The target is a MIP18 family-like domain-containing protein from Candidatus Micrarchaeota.

Target sequence, possibly a single domain of the protein: MLTKKDVVDVLMGCKDPELDADIVNLGLIYGISIAEGKDVKVTLTMTSAMCPVTSLILADAQLRLEGLPGVGKVELDLVWDPMWNPDMMSDELKYRNT

Starting nanobody, numbered sequentially along the chain rather than by an antibody scheme: QVQLQESGGGLVQAGGSLRLSCAASGTTFSIDLTGWYRQAPGKERELVAGITSDGYIHYADSVKSRFTISRDNAKNTVYLQMNSLKPEDTAVYYCAAFDGGRTPTSYWGQGTQVTVSS

Predicted structure:
């Protein structure tokens, strides 16, 4: 049975190369649901709309989640409301240079 | 109908080189990401290198400067040149592609084994 922790651990491997941080610590993950212990839906946003980095991140997240043992369907739901802002980052990430 | 076929895997001594090829066949596809993943026994699948439709290239830190991804659009083929191979590079290497259109679709090859002996 897949857990939300299993999904989060995979997503922490997915990095935004321009910000040098993973999408979980960036605060880009708005929600995770798992149906029947196997079908994964992730609601997420990006720091900007259409760019090559966005395409890389979405593709990497999809492909990595499909590698989870026992996973069924994987759906990524890209949303823009609420709009991402830097306050959504984890404290560790916000203060890494202080 | 899009199919990905890997080739070029095999056994090589540490310090050696291999070149993987991934040929795409079927209908022409619009691809947001094409690249290489690898999976060693007991480990999670990891992105090794990827190239986006507009030419942006990403490498995993563990392979940076040793591996080079390239694309030949005329042949619908993506290559991974692997130099200075280490035993830690031993894994099954998968070609993967992602089309993030209205119906997001992922494509995977069957995998090719790369074994690096010390």
């Amino acid at each position: 049975m897949l857990t939300k922790k299993d999904v989060v651990d995979v997503l922490m491997g997915c990095k935004d190369p321009e910000l040098d941080a993973d999408i979980v610590n960036l605060g880009l993950i708005y929600g995770i649901s798992i149906a029947e212990g196997k079908d994964v839906k992730v609601t997420l946003t990006m720091t900007s709309a259409m760019c090559p980095v966005t395409s890389l991140i979405l593709a990497d997240a999809q492909l990595r989640l499909e590698g989870l043992p026992g996973v069924g369907k994987v759906e990524l739901d890209l949303v823009w409301d609420p709009m991402w802002n830097p306050d959504m980052m984890s404290d560790e990430l916000k203060y890494r240079n202080t | 109908q899009v199919q990905l076929q890997e080739s070029g895997g095999g056994l090589v001594q540490a310090g050696g080189s291999l070149r993987l090829s991934c040929a795409a066949s079927g209908t022409t596809f619009s691809i947001d990401l094409t690249g290489w993943y690898r999976q060693a026994p007991g480990k999670e699948r990891e992105l090794v290198a990827g190239i986006t439709s507009d030419g942006y290239i990403h490498y995993a830190d563990s392979v940076k400067s040793r591996f080079t991804i390239s694309r030949d659009n005329a042949k619908n083929t993506v290559y991974l040149q692997m130099n200075s191979l280490k035993p830690e590079d031993t894994a099954v290497y998968y070609c993967a592609a992602f089309d993030g259109g209205r119906t997001p679709t992922s494509y995977w090859g069957q995998g090719t084994q790369v074994t690096v002996s010390s």

Every structure and every verdict on binding here comes from a computed prediction, and none has been measured.

Problem: Would we expect A97I, in the nanobody's CDR3, to bind less well than the starting design, our first reference?

Solution: Yes, much weaker binding is predicted. The binder's Ala97 only grazes the target's Leu63, and with isoleucine there the complex cannot be modelled reliably. A bulkier, branched side chain may disturb the base of the loop, where its neighbours Ala96 and Phe98 both meet the target.

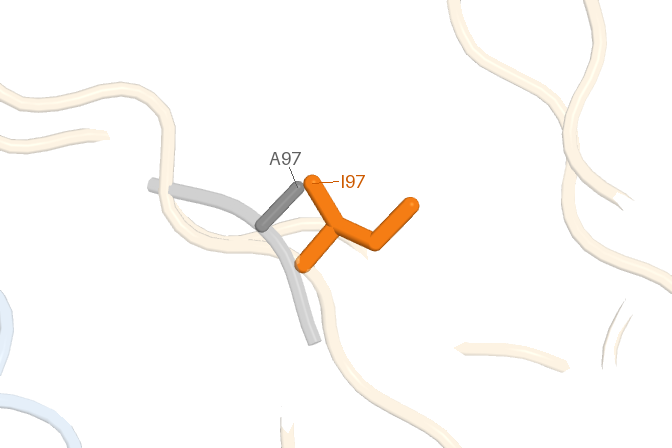
A97I, with no target residue near enough to draw; in close-ups the old side chain is gray, the new one orange and target residues blue. Dashes in these pictures mark polar contacts in a single prediction; the text goes by what most predictions agree on, which may be fewer bonds.

Problem: Is P104I, also in CDR3, a predicted improvement over the reference?

Solution: No, it is a step backward. The binder's Pro104 has no lasting contact with the target, and the isoleucine design finds no dependable binding position, so contacts cannot explain the loss. Proline restricts the backbone, and removing it may loosen the loop.

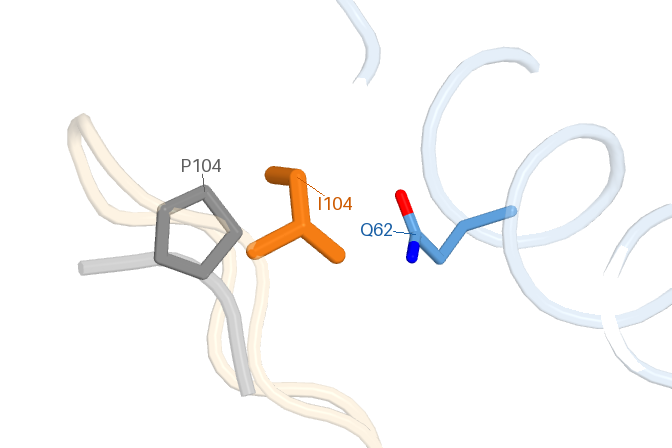
P104I laid onto the earlier design's pose, with the target's Gln62.

Problem: Briefly, what does D32F in CDR1 do to predicted binding?

Solution: It impairs it badly. The binder's Asp32 just brushes Ser55 on a target helix, and with phenylalanine the docking becomes uncertain. A large hydrophobic ring may be a poor partner for that small polar residue.

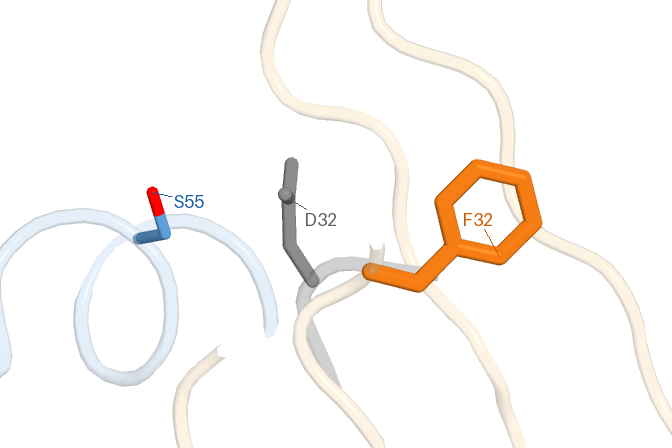
D32F beside the target's Ser55.

Problem: Does Y56R, in CDR2, sacrifice predicted binding strength?

Solution: Yes, a great deal. The binder's Tyr56 rests against the target's Pro17 and Pro52, whereas the arginine design has no trustworthy placement. Aromatic rings pack well against prolines, and in this reference a flexible, charged chain apparently cannot make up for that support.

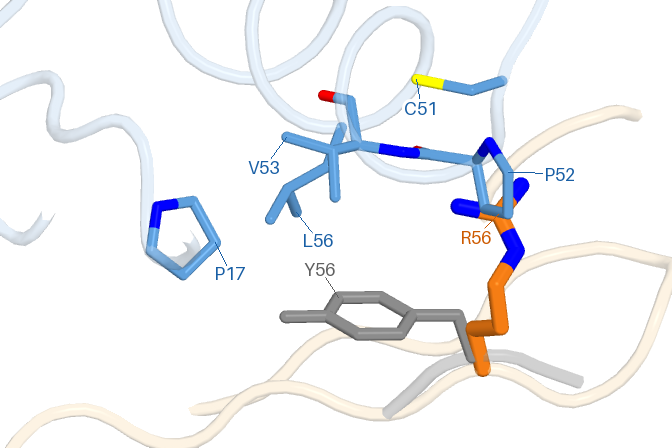
Y56R laid onto the earlier design's pose, with the target's Pro17, Cys51, Pro52, Val53 and Leu56.

Problem: How does G100L, in CDR3, stack up against the reference?

Solution: It falls far behind in predicted binding. The binder's Gly100 makes no consistent contact with the target, and leucine leaves the binding arrangement unresolved. Glycine permits backbone turns that other residues resist, so the cost may lie in loop shape.

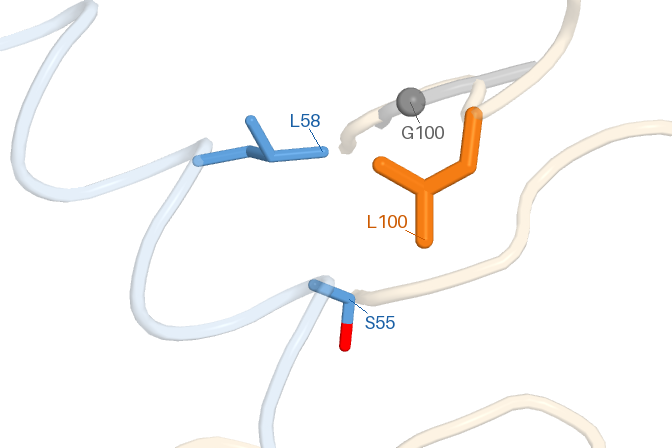
G100L near the target's Ser55 and Leu58.

Problem: Would we anticipate weaker binding from L33I, in CDR1?

Solution: Yes, the prediction is far weaker. The binder's Leu33 lies against Leu56 and Ala59, a hydrophobic patch on a target helix. Isoleucine is the same size and similarly hydrophobic, yet gives no reliable complex. The exact shape of the side chain seems to matter.

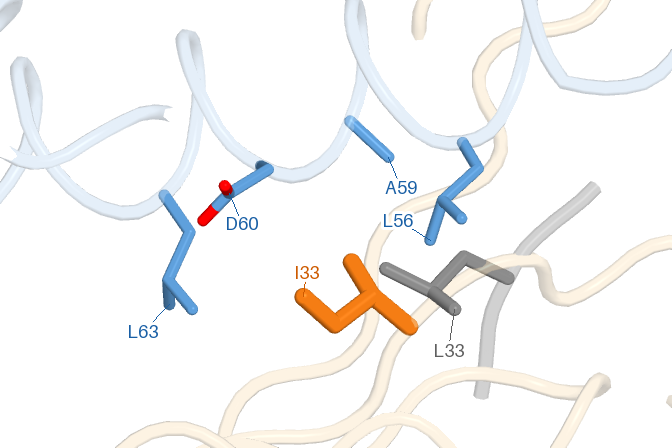
L33I with the target's Leu56, Ala59, Asp60 and Leu63.

Problem: Is D32W an improvement on the reference?

Solution: No, it is predicted to be a long step backward. The binder's Asp32 has only its glancing contact with the target's Ser55, and tryptophan, like phenylalanine, leaves the docking in doubt. Either the bulk is unwelcome or aspartate helps shape CDR1; these designs cannot tell us which.

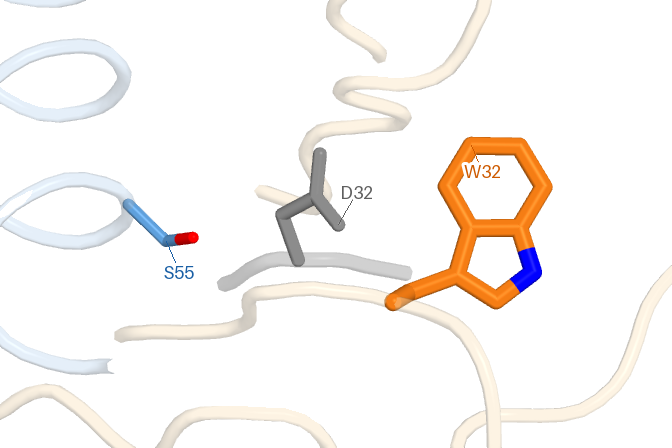
D32W laid onto the earlier design's pose, with the target's Ser55.

Problem: In short, how does Y56T affect predicted binding?

Solution: It weakens it sharply. Threonine keeps a hydroxyl but removes the ring that the binder's Tyr56 lays against the target's Pro17 and Pro52. No convincing complex emerges, perhaps because so short a side chain cannot span that surface.

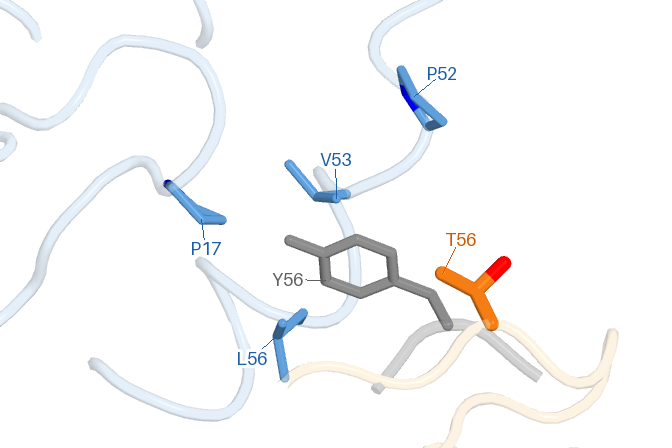
Y56T with the target's Pro17, Pro52, Val53 and Leu56.

Problem: Does L33V give up any binding strength?

Solution: No, predicted strength is roughly preserved. The binder's Val33 keeps leucine's contacts with the target's Leu56 and Ala59 and adds Ser55. Elsewhere, the binder's Tyr56 reaches the target's Val53, and its Phe98 reaches the target's Leu58. The smaller residue may let the surfaces settle differently, but with no clear gain we keep Leu33. Notice that valine branches next to the backbone just as isoleucine does, so branching alone cannot explain the L33I result.

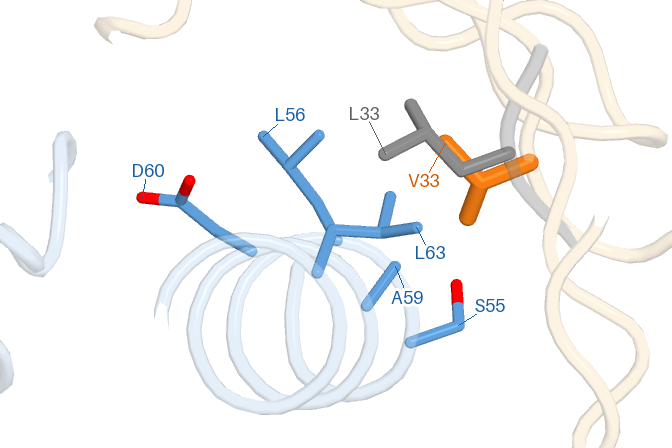
L33V with the target's Ser55, Leu56, Ala59, Asp60 and Leu63.

Problem: Where does Y56K stand relative to the reference?

Solution: Far behind it, by prediction. Lysine replaces the binder's ring on the target's Pro17 and Pro52 with a flexible, positive chain, and the nanobody can no longer be placed with confidence. Together with arginine and threonine, this suggests that the starting design leans on its Tyr56 packing.

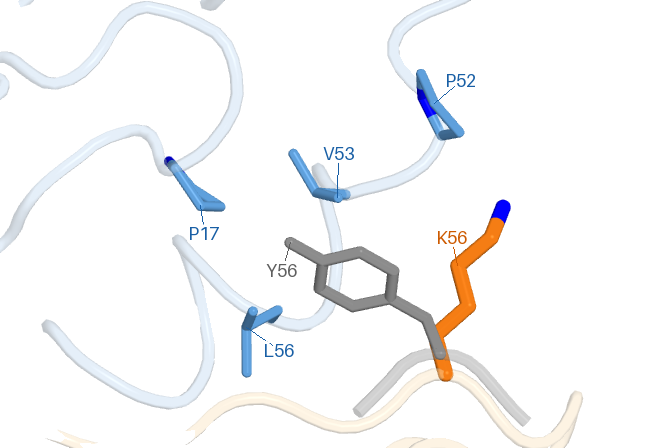
Y56K with the target's Pro17, Pro52, Val53 and Leu56.

Problem: Would we expect H58E, in CDR2, to bind less well than the reference?

Solution: No, we would expect much better binding. The binder's His58 touches the target's Leu56, while Glu58 touches both Leu56 and Pro17. No salt bridge appears at this position, so the benefit may come from fit rather than charge pairing.

The wider interface shifts too. The binder's Tyr56 gains the target's Leu56, and framework Arg45 meets the target's Gly67. Meanwhile the binder's Asp54 loses the target's Pro52, and framework Glu44 comes near the target's Asp9, a potentially repulsive pairing. The contacts only partly explain so large a gain. We carry H58E forward as the new reference.

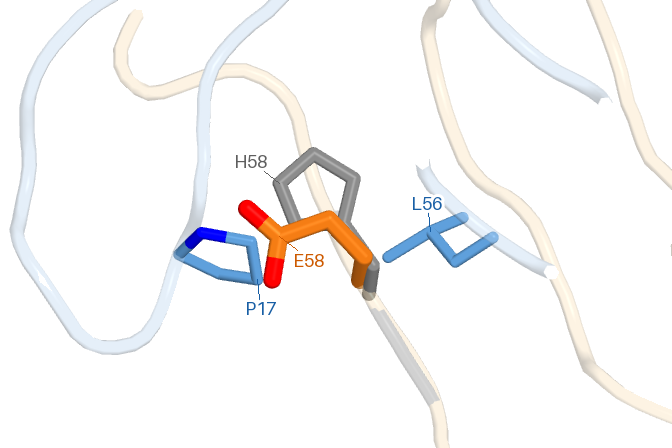
H58E with the target's Pro17 and Leu56.

Problem: With Glu58 in place, is P104I an improvement?

Solution: No, it is a large step backward in predicted binding. The binder's Pro104 still has no regular partner on the target, and isoleucine again leaves the complex uncertain. A loss in both backgrounds supports the idea that proline holds CDR3 in a useful shape.

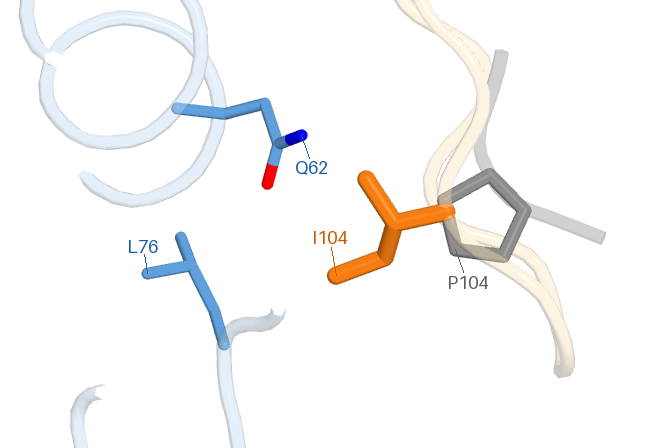
P104I near the target's Gln62 and Leu76.

Problem: Briefly, what is predicted for D32F on this reference?

Solution: Binding is severely impaired. The binder's Asp32 now sits properly against the target's Ser55, and phenylalanine once more yields no dependable docking. The change in CDR2 does not seem to make this site any friendlier to an aromatic ring.

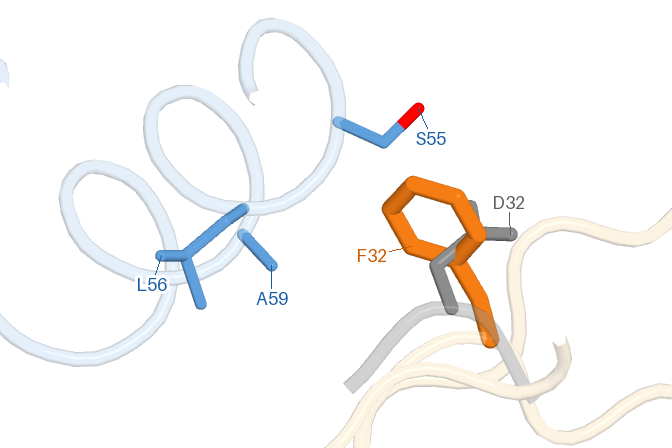
D32F with the target's Ser55, Leu56 and Ala59.

Problem: Does Y56R sacrifice binding strength when it is added to H58E?

Solution: No, predicted strength improves. In this reference the binder's Tyr56 contacts the target's Pro17, Val53 and Leu56. Arg56 keeps only Val53 among these, but forms a salt bridge with Glu18 in a target loop. Arginine suits such a site, with a hydrocarbon stem for packing and a positive tip for the carboxylate.

The same change is predicted to be very costly in the starting design, which differs only at position 58. Perhaps the binder's Glu58, by covering the target's Pro17 and Leu56, frees position 56 for another job. We carry Y56R forward, and the reference now holds both changes.

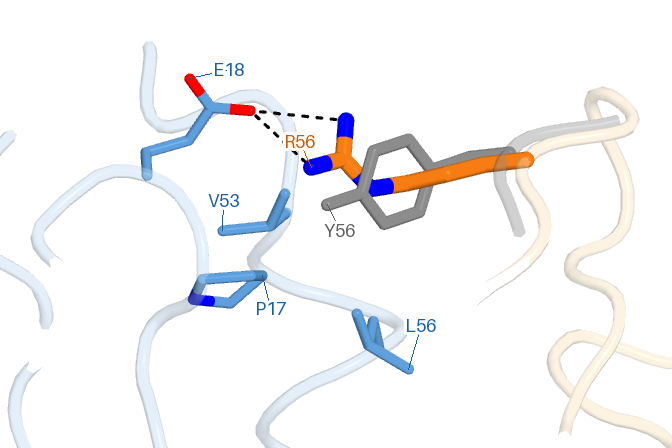
Y56R with the target's Pro17, Glu18, Val53 and Leu56.

Problem: How does L33W compare with the reference?

Solution: It trails far behind in predicted binding. The binder's Trp33 contacts the target's Leu56 and Ala59, just as leucine does, but the framework suffers. Its Glu44 leaves the target's Asp9 and Val10, and its Leu47 leaves the target's Asp60. The large ring may act as a wedge, keeping its local partners while prying other surfaces apart.

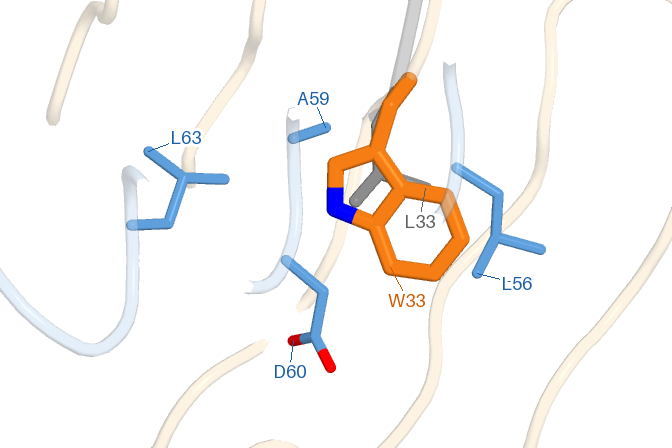
L33W with the target's Leu56, Ala59, Asp60 and Leu63.

Problem: Should we anticipate that S106V, in CDR3, binds less well than the reference?

Solution: Yes, far weaker binding is anticipated. The binder's Ser106 forms a hydrogen bond with the target's Glu66, and the valine design has no well-defined position on the target. Valine lacks a hydroxyl, so it probably puts a nonpolar group where the carboxylate needs a donor.

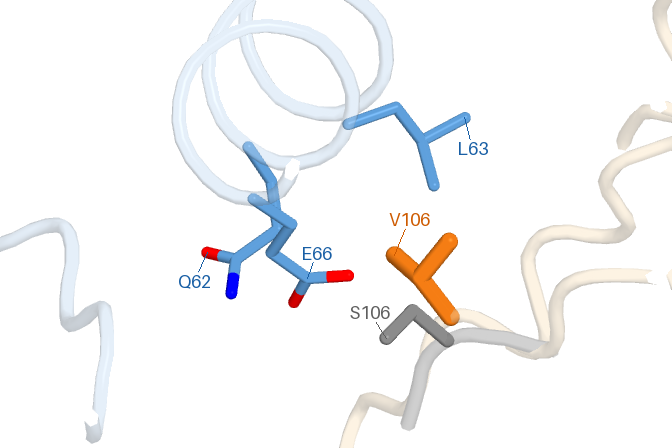
S106V laid onto the earlier design's pose, with the target's Gln62, Leu63 and Glu66.

Problem: Does L33Y improve on the reference?

Solution: No, the prediction is a major setback. The binder's Tyr33 retains the target's Leu56 and Ala59 and adds Leu63, while the binder's Phe98 picks up the target's Leu58. However, framework Glu44 again withdraws from the target's Asp9 and Val10, losing that packing along with the like-charge encounter. As with tryptophan, bulk may tilt the nanobody, and extra local contact does not guarantee a better overall fit.

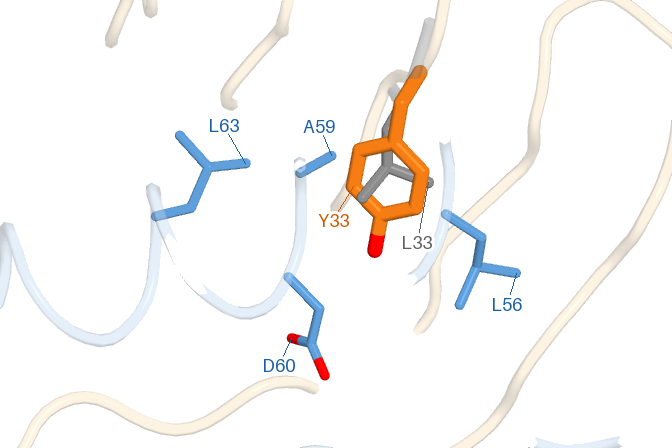
L33Y with the target's Leu56, Ala59, Asp60 and Leu63.

Problem: In brief, what does E58V do to predicted binding?

Solution: It greatly impairs it. The binder's Glu58 lies against the target's Pro17 and Leu56, so a hydrophobic replacement might seem natural, yet valine gives no credible complex. It may be too short, or the negative charge may help position the binder's nearby Arg56. The contacts do not settle the matter.

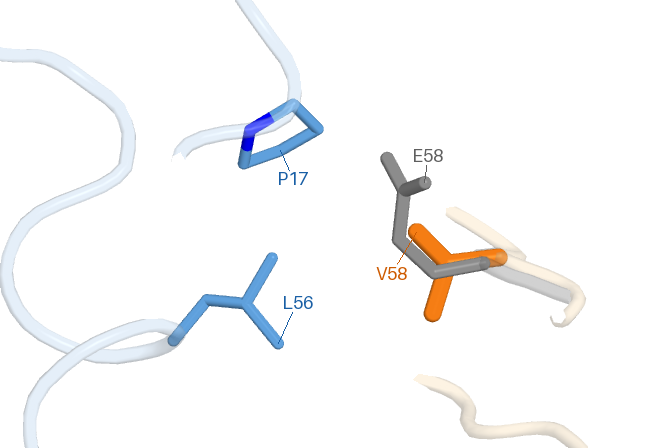
E58V laid onto the earlier design's pose, with the target's Pro17 and Leu56.

The best design overall carries H58E and Y56R. It is predicted to bind far better than the starting nanobody, although its modelled interface is only moderately certain.

Final sequence: QVQLQESGGGLVQAGGSLRLSCAASGTTFSIDLTGWYRQAPGKERELVAGITSDGRIEYADSVKSRFTISRDNAKNTVYLQMNSLKPEDTAVYYCAAFDGGRTPTSYWGQGTQVTVSS

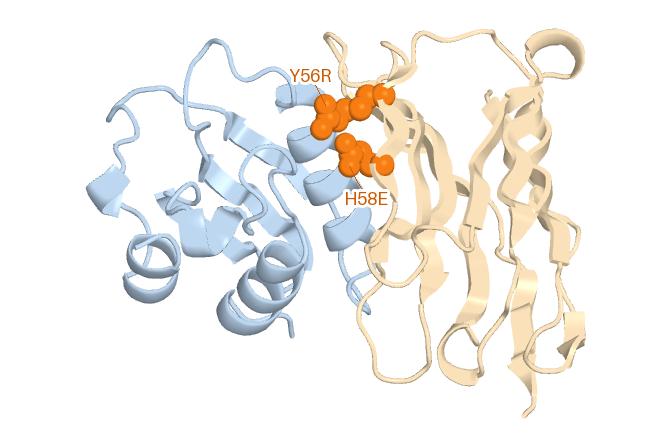
The whole final complex, with the target pale blue, the binder pale orange and the side chains that differ from the start as orange spheres.

What, then, does this target want from a binder? The predictions favor hydrophobic cover for its helical Leu56, Ala59 and Leu63, supplied by the binder's Leu33, Tyr37, Ala96, Phe98 and Trp108. They also favor hydrogen-bond donors for the acids alongside: the binder's Tyr37 serves the target's Asp60, while Ser106 and Trp108 serve its Glu66. Of these binder positions only 33 and 106 are varied, so the other roles rest on the modelled structure alone.

At the target's loops, the predictions favor the binder's Glu58 against Pro17 and nearby Leu56, together with its Arg56 reaching Glu18. With histidine at 58, tyrosine is the preferred residue at 56, so these positions are best judged as a pair.

Binder position 33 does best with leucine, or with valine as tested in the starting design, and poorly with isoleucine or aromatic rings. The predictions also argue against aromatics at 32, valine at 58 or 106, and bulky hydrophobic replacements for Ala97, Gly100 and Pro104, which may support CDR3 while scarcely meeting the target.